# Side-chain changes in a minibinder against a DUF309 domain-containing protein

The target was a bacterial DUF309 domain-containing protein.

Target sequence: MRLLLVNEKENISRLFHAGLGHYHSKNFFDAHEVWEELWSEYYLADRKFIQGLIQLSVSFVHLENGNVKGAKSLLKKCREKFESFSGIQRGINMKVLLESIEQVHTAYEAEDFPNDFDWDLVPVLE

Starting binder sequence: DDDDDDEDEELEREVERLAREYLFDPSAMRRFEEARREYREAVEEGDPEAVREALRELMFLGHFFEDDEEAERYKRLVYRLLKRYQ

Co-folded model of the target and the binder:
Amino acid sequence: MRLLLVNEKENISRLFHAGLGHYHSKNFFDAHEVWEELWSEYYLADRKFIQGLIQLSVSFVHLENGNVKGAKSLLKKCREKFESFSGIQRGINMKVLLESIEQVHTAYEAEDFPNDFDWDLVPVLE
Amino acid sequence: DDDDDDEDEELEREVERLAREYLFDPSAMRRFEEARREYREAVEEGDPEAVREALRELMFLGHFFEDDEEAERYKRLVYRLLKRYQ
């Protein structure tokens, strides 16, 4: 079996973009699984950023499962990870992402949460 | 071979230790015990898809840990087990 450096870069890109596809389709469990594989299998200079994406996705998985405490905990954790980054990371505007996460945080703290959570608040990763 | 079996047993013990120490939510602990039982049964039966399914559940339970560093350690150990069945 042959392993090339180009193959590793292709695998990293493939996994990252597969996770984006799942995330944008609101398949948050699948997004987190693919990004867990990326995080676990490869050395990444920006592994903290990938951890943030995983935790963001899992926040929504917890919410879908009725785990309000888990949803809030993971949102806080991902925000802490993303605050270490600025500008454009893997094609994603960090200022826009952090602003979107603040809107989710505000919704998570609303008196009627989790009732009628507005899923259009899910941050767009672009 | 024998080295792989010893490594797996060590990984399994450490996964259990971390879960018992850091996974305090009773419903998450019940899910952990169920997934661990399913993992052992699937290994005994030689059913690799069932093994992978149980290990994916164990991976996910790392997100119920309060401590990020221990959650990362836990998930890395589970991932090493999962790798054997991909």

None of these binders was made or assayed; all structures and binding effects were computed.

## Binder helices 3 and 4

Introduced into the starting binder, Phe60Met + Arg76Gln was a large predicted setback for binding. The mutant could not be placed reliably on the target. In helix 3, Phe60 had lain against target Phe29, His32, Val58, Val61 and His62, while Arg76 in helix 4 had touched target Trp39. Flexible methionine may suit that aromatic and aliphatic patch less than a flat ring, although neither change was isolated.

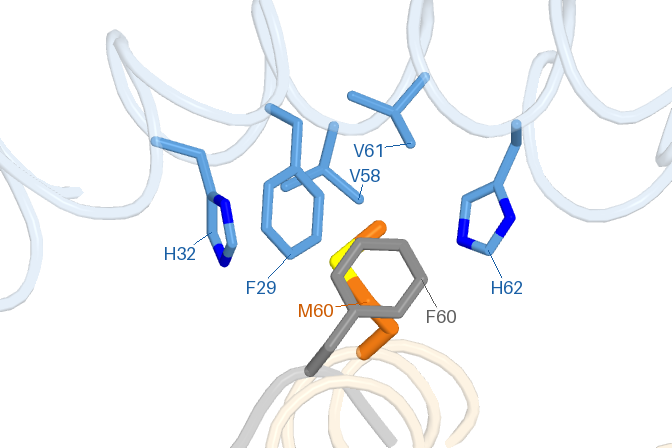
Phe60Met near target Phe29, His32 and Val58, with the old side chain gray, the new one orange and target residues blue. Each close-up shows one of several predicted models, with close polar atoms joined by dashes; some don't hold up in repeat predictions, and the text doesn't count them.

The Phe64Asp + Glu72Ser mutant was predicted to associate more readily than the starting binder, and replaced it as the incumbent, the best design so far. Asp64 only grazed target His62 and Asn67, where phenylalanine had rested against His62. Ser72 still touched target Trp39 but lacked the glutamate's hydrogen bond to Gln51. These thinner contacts did not explain the gain.

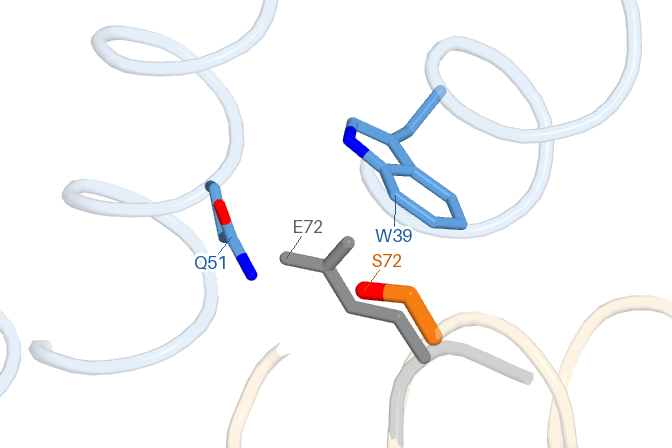
Glu72Ser beside target Trp39 and Gln51.

With Arg40Glu + His63Phe + Asp68Glu, predicted affinity fell. Position 40, in helix 2, made no lasting contact either way. Phe63 met target His32, Ile54 and Val58 but could not reproduce the histidine's hydrogen bond to Glu36. In helix 4, Glu68 kept the salt bridge to target Lys81 and lost that to Lys77, as did the backbone hydrogen bond from binder Glu66. Trading polar bonds for nonpolar contact may have been costly.

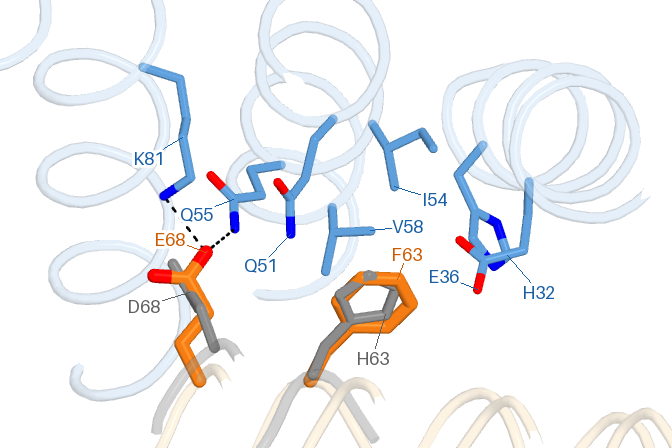
His63Phe and Asp68Glu among target His32, Glu36, Gln55 and Lys81.

## The patch around target Phe29 and Val58

Phe60Leu + His63Phe was a severe setback for modelled binding, leaving no dependable complex. Since Phe63 had allowed docking in the preceding mutant, suspicion fell on Leu60, which is hydrophobic but lacks a ring to lay against target Phe29 and His32.

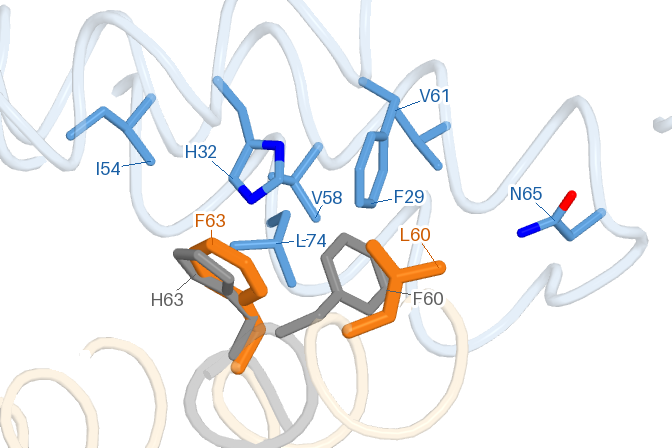
His63Phe and Phe60Leu near target Phe29, His32 and Val58.

The Ala35His + Phe60Asn + His63Asp + Arg76Leu mutant was expected to associate far less readily than the incumbent. Its position on the target was uncertain. Ala35 had made no regular contact, but Asn60 offered a small polar group to a largely nonpolar patch, and Asp63 replaced the hydrogen-bond partner of target Glu36 with a like charge. Either could have contributed.

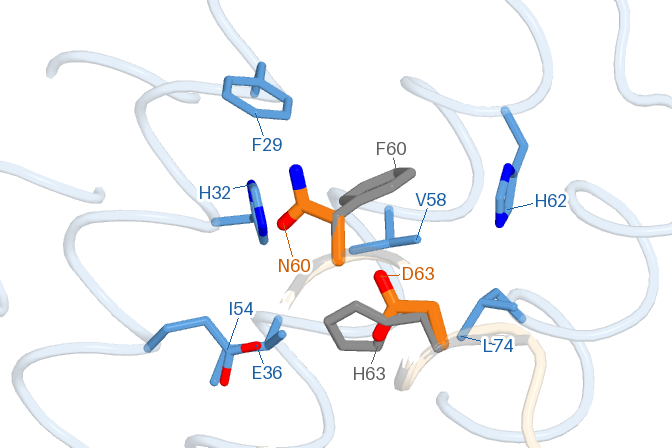
Phe60Asn and His63Asp, overlaid on the earlier design's pose, near target Phe29, Glu36 and Val58.

With Phe60Tyr + Tyr79Phe, computed affinity declined. Tyr60 retained the patch except for target His62. In helix 4, Phe79 still lay against target Ser40 and Glu41, but without a hydroxyl it lost the hydrogen bond to Glu41. Binder Ser72 gained a bond to target Gln51, apparently too little to compensate.

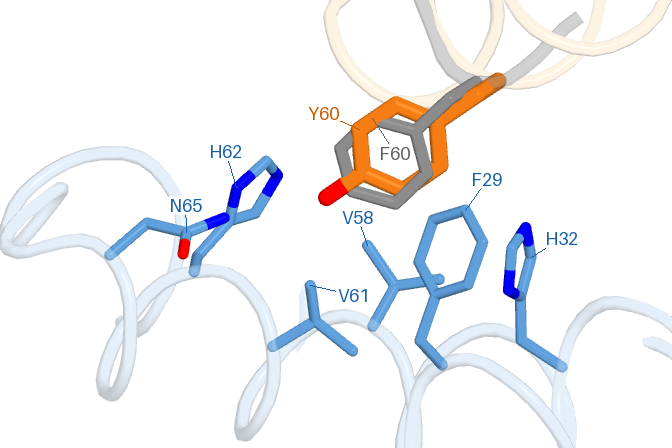
Phe60Tyr beside target Phe29, Val58 and His62.

Introducing His63Arg + Glu66Gln + Lys83His was a major predicted setback. No trustworthy pose emerged. The original residues had, respectively, hydrogen-bonded to target Glu36, bonded through the backbone to Lys77 and formed a salt bridge with Glu41. Arginine may have been too long beside target Val58, and a mostly neutral histidine would replace the salt bridge poorly.

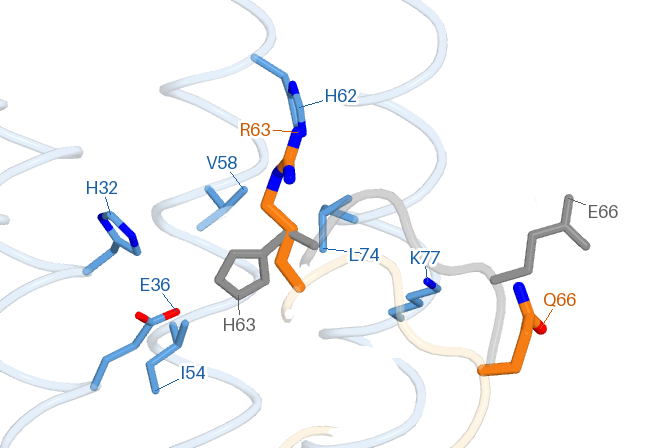
His63Arg and Glu66Gln near target Glu36, Val58 and Lys77.

The Phe60Tyr + Tyr79Phe + Lys83Arg mutant was predicted to associate much less readily than the incumbent. Tyr60 now reached only target Phe29 and His32, and Phe79 again lacked the bond to Glu41. Lys83Arg alone distinguished it from the earlier, milder loss, yet Arg83 kept the salt bridge to target Glu41, so its own contacts did not account for the difference.

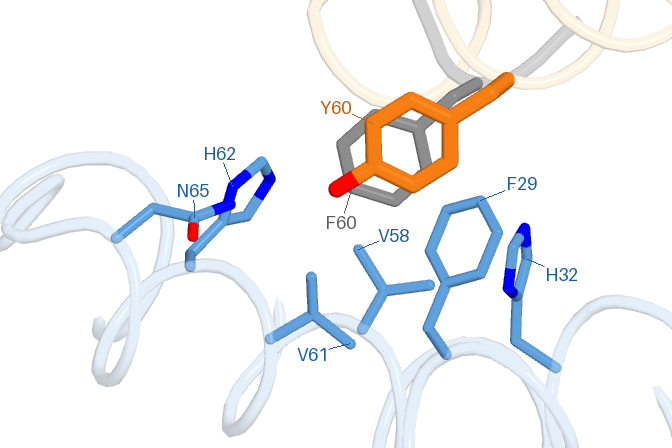
Phe60Tyr with target Phe29, His32, Val58 and Val61.

## The Trp39 face and its surroundings

With Asp68Glu + Ser72Asp + Arg76Leu + Tyr79Trp, predicted affinity rose, and this mutant became the incumbent. All these changes lay in helix 4. Leu76 covered target Trp39 and Ser40 and removed a positive charge near Arg47. Asp72 hydrogen-bonded to target Gln51, while Trp79 kept a hydrogen bond to Glu41 and extended to Glu37. Binder Lys75 also settled against Trp39.

Glu68 retained target Gln55 and Lys81 as partners, but lost the Lys77 salt bridge and approached the like-charged Glu80; the backbone bond from binder Glu66 also disappeared. Fuller coverage and reduced repulsion around Trp39 plausibly outweighed these costs, though no single change could be credited.

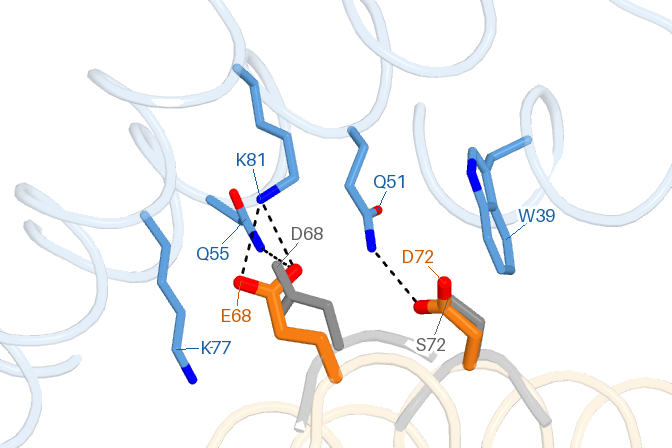
Asp68Glu and Ser72Asp beside target Trp39, Gln51, Gln55 and Lys81.

Added to this binder, Phe24Leu + Met59Arg + Phe65Met was a predicted improvement and was carried forward. Loop position 24 remained without a stable contact. In helix 3, Arg59 lay against target Glu36, which methionine had only brushed, and its charge probably suited this acidic surface. In the following loop, Met65 made a backbone hydrogen bond to target Lys77, which Phe65 had by then scarcely reached.

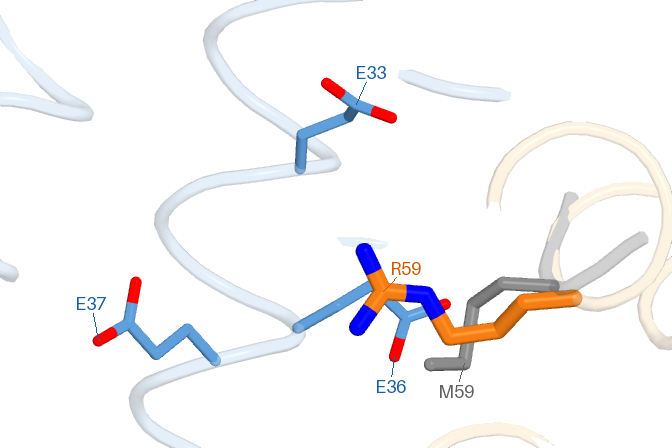
Met59Arg near target Glu33, Glu36 and Glu37.

The Met29Leu + Ala71His mutant was expected to associate about as readily as the incumbent, which was retained. Neither position, in helices 2 and 4 respectively, engaged the target consistently before or after. A new hydrogen bond from binder Lys75 to target Gln51 brought no evident benefit.

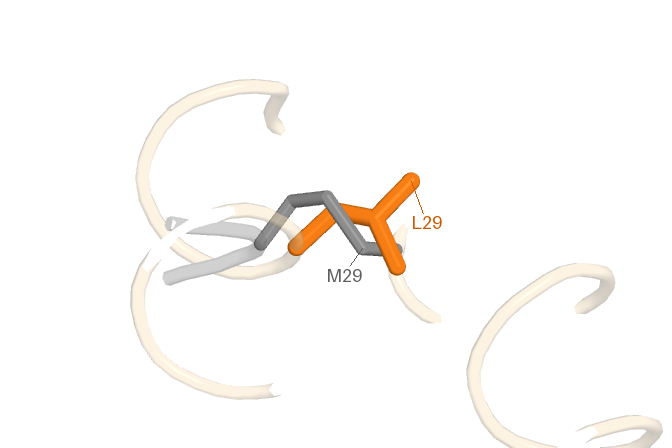
Met29Leu, with no target residue near enough to draw.

## Charged contacts with target Glu33, Lys77 and Lys81

With Arg56Leu + Glu68Lys + Leu76Val, modelled affinity fell sharply. The binder had no well-defined placement. Leu56 could not maintain the salt bridge from helix 3 to target Glu33, Lys68 put positive charge where glutamate had faced Lys77 and Lys81, and Val76 offered less reach toward Trp39. Poorer charge complementarity was a likely cause.

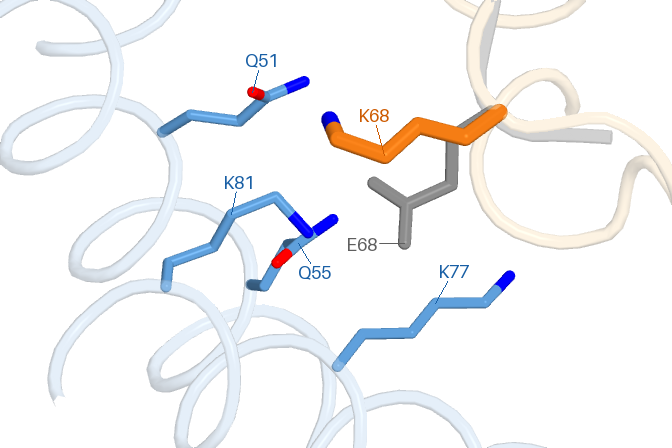
Glu68Lys, overlaid on the earlier design's pose, near target Gln55, Lys77 and Lys81.

Asp64Ser + Glu66Gln + Glu68Lys + Leu76Ile was a large setback for predicted binding, again without a credible pose. Asp64 had by now been hydrogen-bonded to target His62, whereas Glu66 only skimmed Ser73 and Lys77. The recurrence of Lys68 suggested repulsion from the target lysines, although both mutants also put a β-branched residue in place of Leu76.

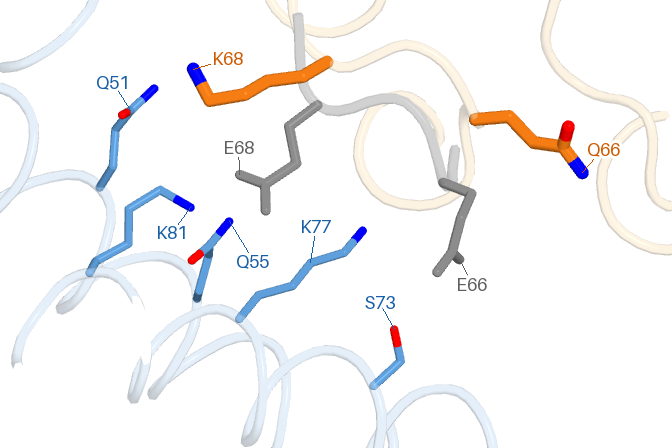
Glu68Lys and Glu66Gln near target Ser73, Lys77 and Lys81.

## From target His62 across to Glu41

The Arg59Ala + Phe60Tyr + Asp64Ser mutant was predicted to associate less readily than the incumbent. Ala59 no longer reached target Glu36, and Ser64 lost the hydrogen bond to His62. Tyr60 bonded to target His62 and Asn65 but left Val58, while binder Met65 and Glu68 lost their hold on target Lys77. Every tyrosine mutant at position 60 had lost part of the patch, suggesting that the hydroxyl shifted the ring.

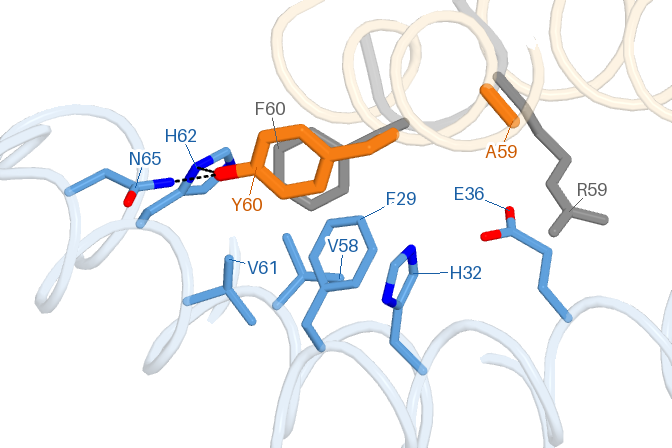
Phe60Tyr and Arg59Ala among target Glu36, Val58, His62 and Asn65.

With Arg56Phe + Phe60Asn + His63Trp + Trp79Lys, computed affinity dropped steeply. Docking was unreliable. The changes removed the charge paired with target Glu33, the ring on the Phe29 patch, the histidine bonded to Glu36 and the indole over Ser40 and Glu41, too much at once to apportion blame.

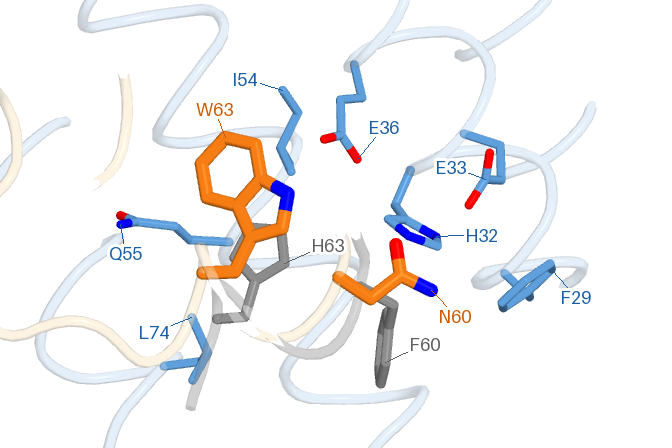
His63Trp and Phe60Asn near target Phe29, His32 and Glu36.

Introduced into the incumbent, Asp64Ser + Glu66Ala + Glu68Leu + Trp79Val was a severe predicted setback. No convincing complex formed. Leu68 could neither hydrogen-bond to target Gln55 nor pair with Lys81, and Val79 lacked the indole's breadth and its donor for Glu41. These losses probably mattered more than the marginal contacts of binder Glu66.

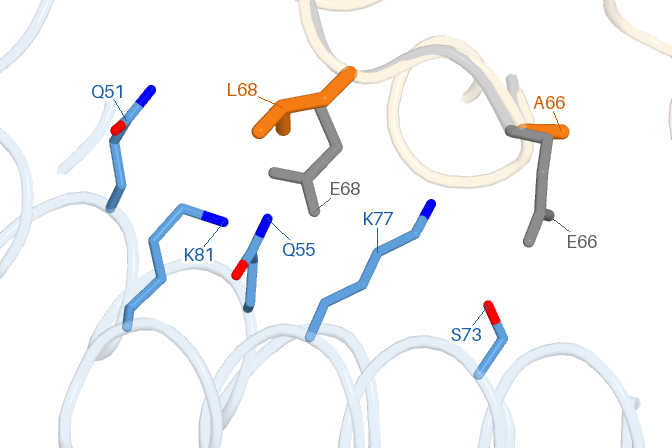
Glu68Leu and Glu66Ala near target Gln55, Lys77 and Lys81.

The Arg56Tyr + Arg59Lys + Glu68Gln + Asp72Leu mutant was expected to associate far less readily than the incumbent. Its pose remained unresolved. Lys59 preserved the charge near target Glu36, but neutral Tyr56 and Gln68 could not form salt bridges with Glu33 and Lys81, and Leu72 could not bond to Gln51. The combined polar losses offered a plausible explanation.

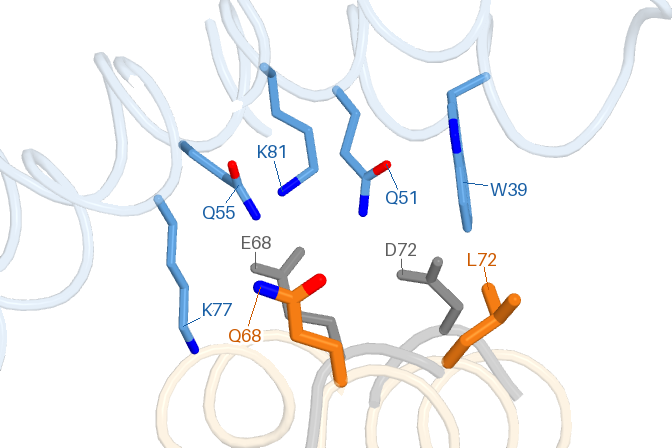
Glu68Gln and Asp72Leu near target Trp39, Gln51, Gln55 and Lys81.

With Glu68Met + Lys75Arg + Leu76Glu + Trp79Phe, predicted affinity fell substantially. Met68 touched target Lys77 but lost Gln55 and Lys81, Phe79 lost Glu37 and the bond to Glu41, and the backbone bond from binder Met65 disappeared. Arg75 kept the salt bridge to target Glu36. Glu76 left target Ser40 and formed a salt bridge with Arg47, which apparently could not offset the losses.

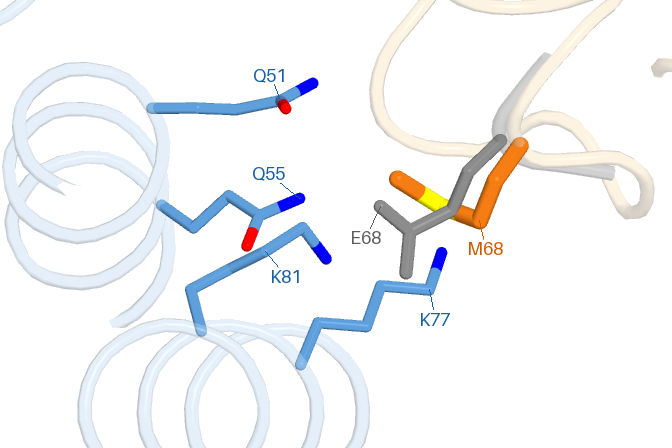
Glu68Met beside target Gln55, Lys77 and Lys81.

## Requirements of the interface

The best design overall combined Phe24Leu + Met59Arg + Phe64Asp + Phe65Met + Asp68Glu + Glu72Asp + Arg76Leu + Tyr79Trp. It was predicted to bind far better than the starting binder, with a confidently modelled interface.

Final binder sequence: DDDDDDEDEELEREVERLAREYLLDPSAMRRFEEARREYREAVEEGDPEAVREALRELRFLGHDMEDEEEADRYKLLVWRLLKRYQ

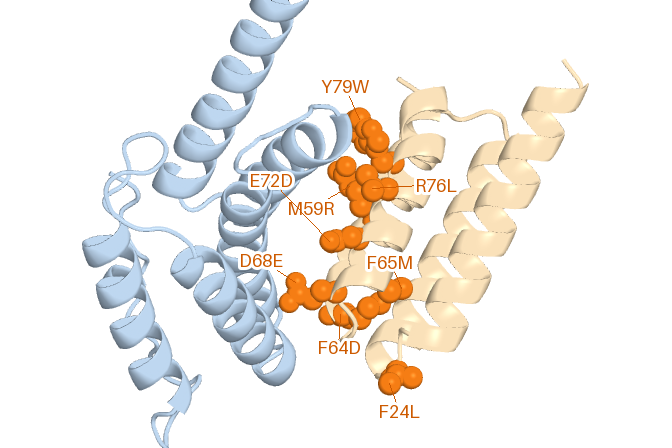
The final complex, with the target pale blue, the binder pale orange and side chains differing from the start as orange spheres.

On binder helix 3, the predictions favored Phe60 against the target's Phe29 and Val58 patch, His63 bonded to Glu36, arginines at 56 and 59 facing Glu33 and Glu36, and Asp64 beside His62. On helix 4, they favored an acid at 68 for target Gln55 and Lys81, a small polar residue at 72 near Gln51, and leucine at 76 against Trp39. Position 79 did best with an aromatic hydrogen-bond donor for target Glu41, and lysines at 75 and 83 paired with Glu36 and Glu41.

The predictions argued against replacing Phe60 or His63, making position 68 neutral or positive, and removing the charge at 56 or the donor at 79. Because the changes were always made in groups, these preferences remain inferences.